Editing a nanobody against a bacterial replication protein

The surface this nanobody covers on its target, a bacterial replication protein, is built from helices, strands and loops. It mixes acidic and basic side chains with exposed hydrophobic ones.

Target sequence: MTHRTKVVPNDKQALLDGKNYEMYNLDLMRKVFPRIIAEHDTAHNRVQRKPQIRDVIALYFYLLSYVDGKHTREDGTKSDRFGASFPSHEKISADLGIAAKRIKPLVDVLEANGLVRTKLKWNGKWYYVSFCPRITDEGYLVNADGEKVVPDNFMYLAR

Starting nanobody: QVQLVESGGGLVQAGGSLRLSCAASGFIDDIFAMAWYRQAPGKEREWVAAITSSWGSTRYADSVKGRFTISRDNAKNTVYLQMNSLKPEDTAVYYCNVRLSWILSSANNYWGQGTQVTVSA

Predicted structure:
Amino acid sequence: MTHRTKVVPNDKQALLDGKNYEMYNLDLMRKVFPRIIAEHDTAHNRVQRKPQIRDVIALYFYLLSYVDGKHTREDGTKSDRFGASFPSHEKISADLGIAAKRIKPLVDVLEANGLVRTKLKWNGKWYYVSFCPRITDEGYLVNADGEKVVPDNFMYLAR
Amino acid sequence: QVQLVESGGGLVQAGGSLRLSCAASGFIDDIFAMAWYRQAPGKEREWVAAITSSWGSTRYADSVKGRFTISRDNAKNTVYLQMNSLKPEDTAVYYCNVRLSWILSSANNYWGQGTQVTVSA
């Protein structure tokens, strides 16, 4: 009797069954990132060589993929890791092919748009990623007061 | 609530230097960025320089690049603007601005009262 080869379907249900996935608000890709790209390009419309901005998308989803979902530690105390992502700059650079010096300005763009919050911890930089933000039709995140999060234009001018 | 106190303004001759300070106090754990703006009489407020809190990344308006330096003392939550080679067109009220990370705070944008810088010919 030969061993049966299990067929693993390549569909949405198979992804859900494997449990190695994360959710995000679809308007991030449909509205927010196109707006960020447009604003960055407008801020550089008189510059002969524009900084590469599209890596901000890869960076966002990379950080999202490492978010810790555990509310409590095994001893029952509240985990300070809940909702945090903390890959090192070296790991980000190696995995995404983004020069290490470019990571800071890209993170700054994400934070200015409300997509991440950064904290410096004893063991490095931690990132708190915005998962299911409220998003306007124009592609702005909305804060707790119902106001649009409009980035300062100077965040696009980083060197 | 965040409170901002600017200091260091004054009268200086062209070519001179000044150092502005802005000390932040209150609920300051979530400061994302600190910046300087200025407003000359009859003009709109314009951005001058900014520094992010966690990386120390700096940014400058073209009009001040190479002459002004923004820096931060992380332990004191104080931002400085070192202004060298001052010109009469730098005359303005200089405002400190602090932006908190919006994810955890509904009030995330704070302004100081301003400090006058006057550069005489």
């Amino acid at each position: 009797m030969t061993h049966r080869t299990k067929v693993v379907p390549n569909d949405k249900q198979a992804l859900l069954d494997g449990k190695n996935y994360e959710m995000y608000n679809l308007d991030l890709m449909r509205k927010v990132f196109p707006r960020i790209i447009a604003e960055h390009d407008t801020a550089h419309n008189r510059v002969q060589r524009k900084p590469q901005i599209r890596d901000v998308i890869a960076l966002y989803f990379y950080l999202l993929s490492y978010v810790d979902g555990k509310h409590t530690r095994e001893d029952g105390t509240k985990s300070d890791r809940f909702g945090a992502s903390f890959p090192s700059h070296e790991k980000i650079s190696a995995d995404l092919g983004i020069a290490a010096k470019r990571i800071k300005p890209l993170v700054d763009v994400l934070e200015a748009n409300g997509l991440v919050r950064t904290k410096l911890k004893w063991n490095g930089k931690w990132y708190y990623v915005s998962f299911c933000p409220r998003i306007t039709d124009e592609g702005y995140l909305v804060n707790a007061d119902g106001e649009k999060v409009v980035p300062d234009n100077f965040m696009y001018l980083a060197r | 609530q965040v409170q901002l106190v600017e200091s260091g303004g004054g009268l200086v001759q062209a070519g001179g230097s000044l150092r502005l300070s802005c000390a932040a106090s209150g609920f300051i754990d979530d400061i994302f960025a600190m910046a300087w703006y200025r407003q000359a009489p009859g003009k709109e407020r314009e951005w001058v320089a900014a520094i992010t809190s966690s990386w120390g990344s700096t940014r400058y308006a073209d009009s001040v690049k190479g002459r002004f330096t923004i820096s931060r003392d992380n332990a004191k939550n104080t931002v400085y603007l070192q202004m060298n080679s001052l010109k009469p067109e730098d005359t303005a009220v200089y405002y400190c601005n602090v932006r908190l990370s919006w994810i955890l705070s509904s009030a995330n944008n704070y302004w100081g009262q301003g400090t006058q810088v006057t550069v005489s010919a």

Residues are numbered sequentially along each chain, not by an antibody scheme. All structures and outcomes here are computed predictions, plausible but untested by experiment. Each round edits the parent sequence, meaning the best design so far, and is compared with it. CDR1, CDR2 and CDR3 are the nanobody's binding loops.

Round 1. Q: What is the predicted consequence of T52N+S54Q+S106H+A107N for binding? A: Greatly reduced binding. In the parent's CDR2, Thr52 rests against the target's Asp108 and Met155, and Ser54 hydrogen-bonds to target Lys125. In CDR3, Ser106 meets target Asp145, which Ala107 only grazes. The variant has no reliable placement on the target. Every replacement is larger, so crowding is possible, but no single edit can be blamed.

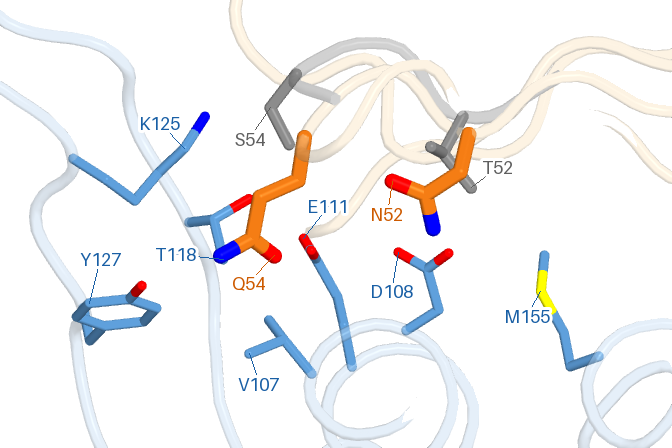
S54Q and T52N overlaid on the parent's pose near target Asp108, Lys125 and Met155, with old side chains gray, new ones orange and target residues blue. Only one of the repeated predictions is pictured each time, with dashes for its possible hydrogen bonds; the description keeps to bonds found in a majority of the models.

Round 2. Q: Is A50Y+R59K expected to strengthen the nanobody's hold? A: No, predicted binding gets far weaker. Both CDR2 residues originally touch target Phe154, and Arg59 also hydrogen-bonds to its backbone and forms a salt bridge with target Asp108. The variant does not dock convincingly. Tyrosine may be too bulky, while lysine lacks the broad guanidinium group that lets arginine engage several partners at once.

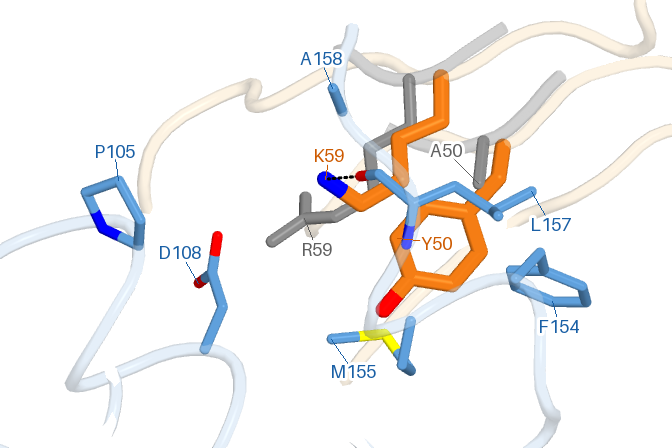
R59K and A50Y beside target Asp108, Phe154 and Met155.

Round 3. Q: Could you say whether A33D+S54G+S57T+R99N is a favourable change? A: It is predicted to be highly unfavourable. The edits remove CDR2 Ser54's hydrogen bond to target Lys125 and CDR3 Arg99's salt bridge with target Asp152. They also put a charge where CDR1 Ala33 brushes target Met155, and add a branch where Ser57 skims target Lys104 and Asp108. With no dependable bound structure, these effects cannot be separated.

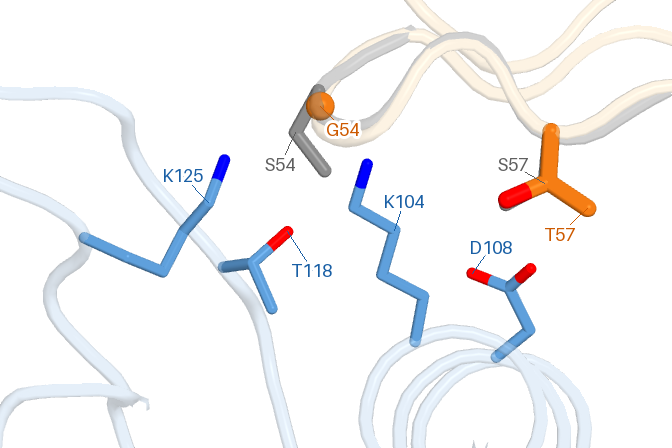
S54G and S57T overlaid on the parent's pose near target Lys104, Asp108 and Lys125.

Round 4. Q: Is F32D+I103N better, worse or a tie? A: Far worse, by prediction. CDR1 Phe32 lies against the target's Asp108, Glu111, Ala112 and Met155, and CDR3 Ile103 against its Val116 and Arg117. The variant's position is uncertain. Both edits give up hydrophobic surface, and the new aspartate would probably be repelled by its acidic neighbours on the target.

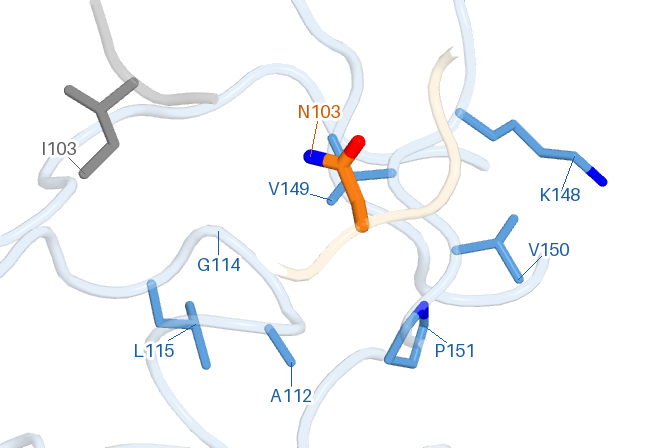
I103N overlaid on the parent's pose near target Ala112, Gly114 and Val149.

Round 5. Q: Is T52A modelled as a poorer binder than the parent sequence? A: Yes, much poorer. CDR2 Thr52 sits against the target's Asp108 and Met155, and trimming it is enough to leave no convincing complex. Threonine offers a hydroxyl and a methyl group in a compact shape, which may suit this partly polar spot. Neither alanine nor the asparagine of round 1 reproduces that combination.

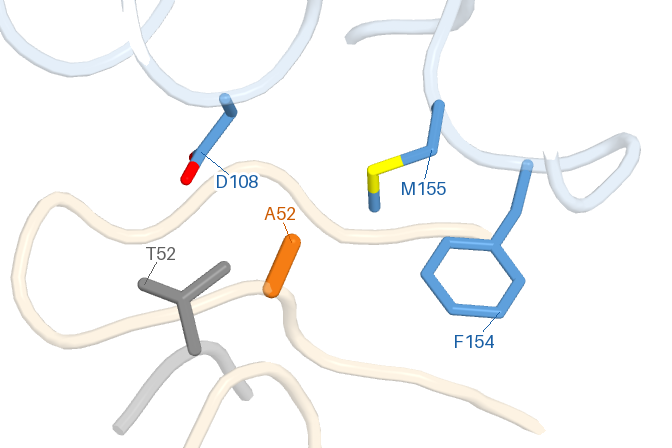
T52A beside target Asp108, Phe154 and Met155.

Round 6. Q: Does A50L compromise predicted binding? A: Yes, severely. CDR2 Ala50 nestles against target Phe154, whereas the leucine variant finds no clear binding position. A hydrophobic partner does not always welcome more hydrophobic bulk. The likely limit is space, which also fits the result with tyrosine in round 2.

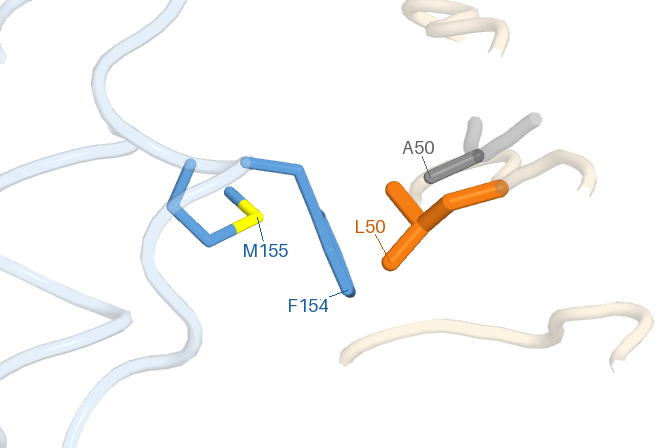
A50L beside target Phe154 and Met155.

Round 7. Q: How would you summarise the effect of A50G+S101K? A: Sharply reduced binding is predicted, with no trustworthy bound arrangement. Glycine removes the CDR2 methyl group that touches target Phe154 and may loosen the backbone. In CDR3, lysine brings positive charge to where Ser101 meets target Arg117. Either could be responsible, and the starting design remains the parent.

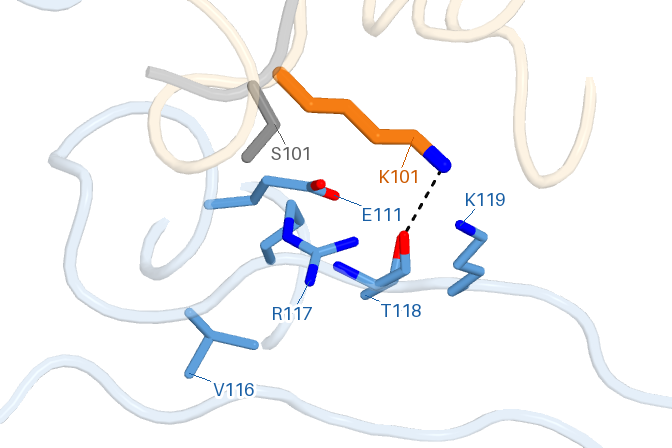
S101K near target Glu111, Arg117 and Lys119.

Round 8. Q: Should we expect W55S+S57T to strengthen the hold on the target? A: Yes, predicted binding strengthens. In CDR2, Trp55 leans on the target's His89, Lys104 and Lys125. Ser55 keeps the Lys104 contact and adds a hydrogen bond to target Asp108. Thr57 reaches target Arg159, where serine hardly engaged the surface, and binder Arg59 gains a hydrogen bond to the backbone of target Leu157. Small hydroxyl side chains seem to suit this charged patch. Both edits carry forward, including S57T, which was part of a losing set in round 3.

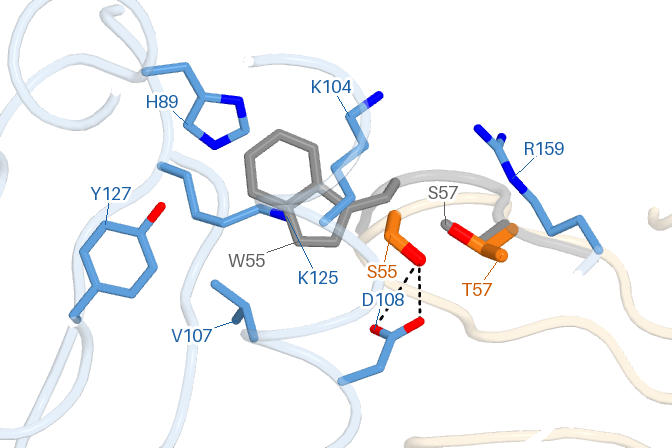
W55S and S57T among target His89, Lys104, Asp108 and Arg159.

Round 9. Q: Would you call T57R a favourable change? A: No, it is computed to be very unfavourable. CDR2 Thr57 touches target Arg159, and with arginine in its place the nanobody cannot be positioned with confidence. A long, positive side chain may be repelled by the target's Arg159 and Lys104, or may simply not fit.

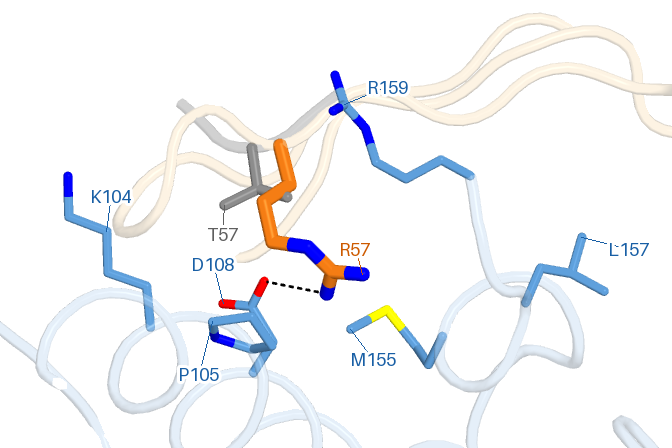
T57R near target Lys104, Asp108 and Arg159.

Round 10. Q: Which tag fits I103W: better, worse or tie? A: Better, in the prediction. CDR3 Ile103 contacts target Arg117, while tryptophan covers that residue and target Tyr128 as well. Its broad ring plausibly suits the flat faces of arginine and tyrosine. The gain comes even though binder Asp30 loses its salt bridge with target Lys119, and I103W joins the parent sequence.

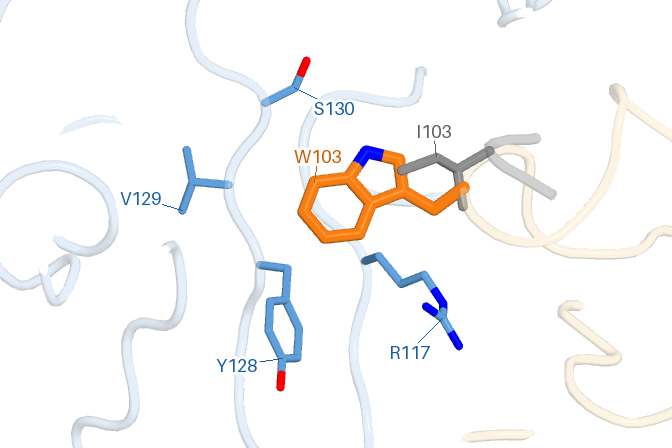
I103W beside target Arg117, Tyr128, Val129 and Ser130.

Round 11. Q: Is A33L+W102P+S106K+A107K predicted to be a poorer binder than its parent? A: No, it is modelled as a better one. In CDR1, Leu33 settles against target Phe154, whereas alanine only grazed target Met155, although binder Ala35 loses its own Phe154 contact. In CDR3, Pro102 retains tryptophan's contact with target Val149 and adds target Ala112. Lys106 gives up serine's hydrogen bond to target Asp145, and binder position 107 makes no lasting contact before or after. Improved hydrophobic fit and a stiffer loop may explain the gain, but no edit is isolated. All four carry forward.

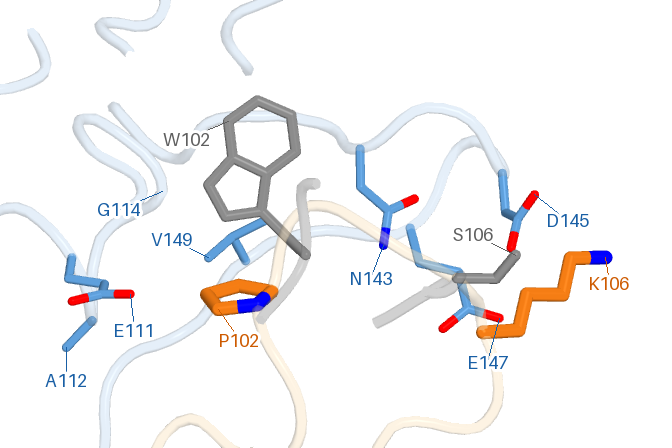
W102P and S106K near target Ala112, Asp145 and Val149.

Round 12. Q: Does L33H+S55Q compromise modelled binding? A: No, it roughly matches the parent, which stays. CDR1 His33 keeps leucine's contact with target Phe154 and adds Met155. CDR2 Gln55 spreads across the target's Lys104, Val107 and Asp108, but hydrogen-bonds to target Lys125 instead of Asp108. Elsewhere, binder Ser54 loses its hydrogen bond to target Thr118, and binder Arg99 gains one to the backbone of target Val150. The exchanges appear to cancel.

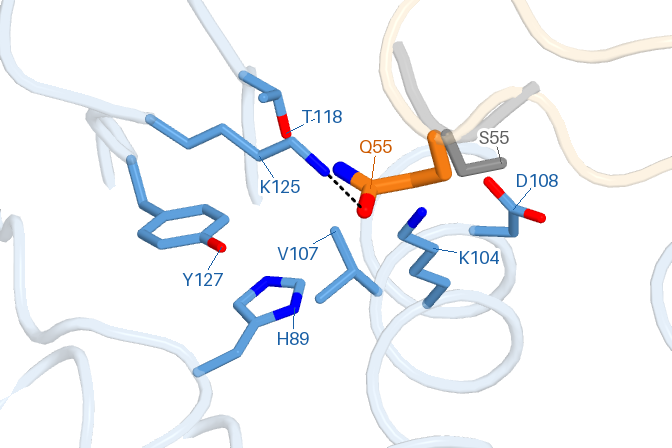
S55Q among target Lys104, Val107, Asp108 and Lys125.

Round 13. Q: What does R59Y+R99L mean for binding? A: Reduced binding is predicted. CDR2 Tyr59 still touches the target's Phe154 and Met155 and hydrogen-bonds to its Asp108. However, it lacks arginine's salt bridge there and its bonds to the target backbone at Phe154 and Leu157. CDR3 Leu99 scarcely reaches target Asp152, Arg99's salt-bridge partner. Losing positive charge opposite these aspartates is a likely cost.

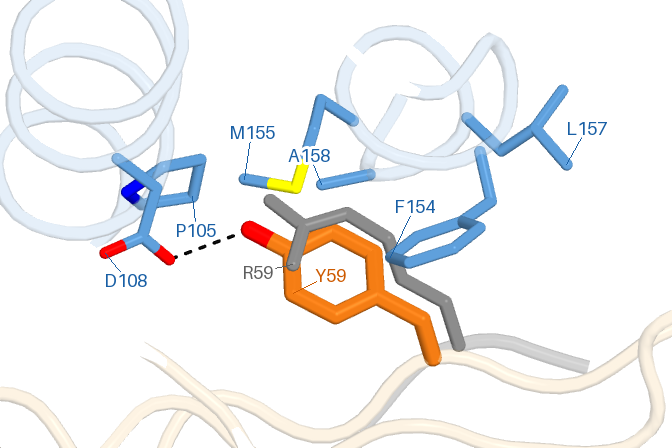
R59Y beside target Asp108, Phe154, Met155 and Leu157.

Round 14. Q: Does F32W+L33I+P102S+S105T tighten the modelled grip? A: No, binding is expected to weaken. In CDR1, Trp32 keeps the target's Glu111 and Ala112 but loses its Met155, which Ile33 picks up alongside Phe154. In CDR3, Ser102 forfeits proline's packing on target Ala112 and Val149, while Thr105 stays as peripheral as serine. The binder also loses Asp30's salt bridge with target Arg117 and Ser54's hydrogen bond to target Thr118, suggesting that the disturbance spreads beyond the edited sites.

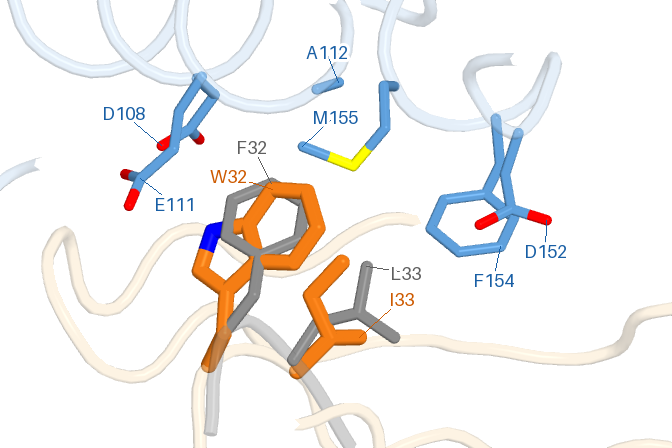
F32W and L33I near target Glu111, Ala112, Phe154 and Met155.

Round 15. Q: Is L104F a favourable change for binding? A: It is predicted to be about neutral, and is not kept. In this parent, CDR3 Leu104 has no persistent contact with the target. Phenylalanine lies against target Arg117 and makes a backbone hydrogen bond with target Asn143. These added contacts do not explain the tie.

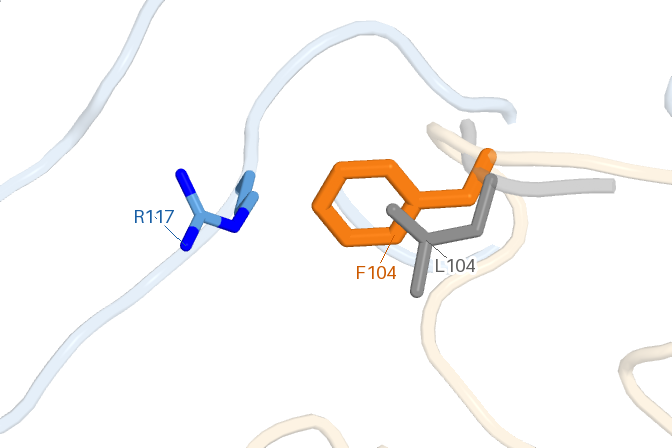
L104F beside target Arg117.

Round 16. Q: Would you tag S55D+S105D as better, worse or a tie? A: Far worse, as computed. CDR2 Asp55 forms a salt bridge with target Lys104 but loses serine's hydrogen bond to target Asp108. Binder Thr52's packing on Asp108 and Thr57's hydrogen bond to it also disappear. In CDR3, Asp105 touches target Ala144, whereas serine skimmed target Asn143 and Asp145. Repulsion from the target's aspartates may outweigh the new salt bridge, and neither edit is kept.

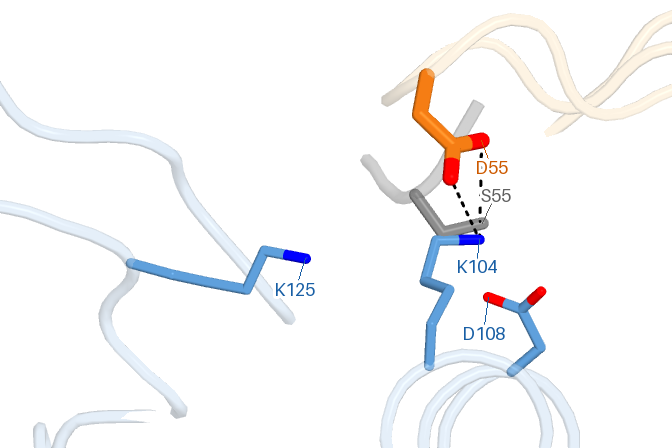
S55D beside target Lys104, Asp108 and Lys125.

The best design overall comes from round 11 and carries A33L+W55S+S57T+W102P+I103W+S106K+A107K. It is predicted to bind far better than the start, with moderate confidence in its modelled interface.

Final nanobody: QVQLVESGGGLVQAGGSLRLSCAASGFIDDIFLMAWYRQAPGKEREWVAAITSSSGTTRYADSVKGRFTISRDNAKNTVYLQMNSLKPEDTAVYYCNVRLSPWLSKKNNYWGQGTQVTVSA

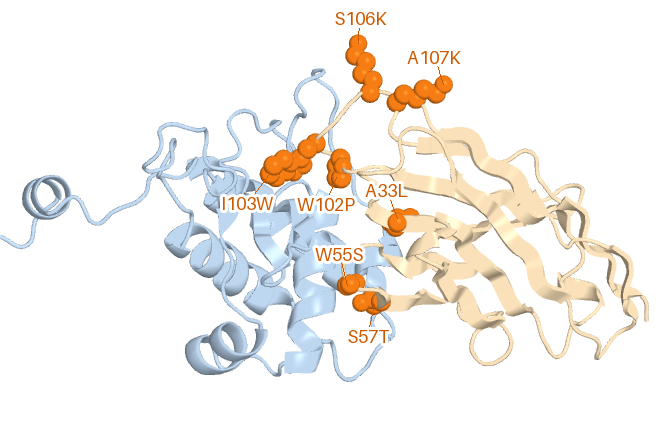
The whole final complex, with the target pale blue, the binder pale orange and side chains that differ from the start as orange spheres.

So what does this target want from a binder? Around its Asp108, the predictions favour compact hydroxyl side chains, here the binder's Thr52, Ser55 and Thr57, together with Arg59, which also bonds to the target backbone. Further charge pairs join binder Arg99 to target Asp152 and, in the final model, binder Asp30 to target Arg117 and Lys119.

For packing, the predictions favour hydrophobic groups sized to their sites. The binder's Leu33, framework Trp47 and small Ala50 surround target Phe154, while its Phe32 and Pro102 cover target Ala112. Tryptophan at binder position 103, against target Arg117 and Tyr128, is the one gain traced to a single edit.

On the binder, the predictions argue most directly against bulk at position 50, alanine at 52 and arginine at 57. Combined edits also caution against removing its interface arginines or placing aspartate near the target's acidic residues.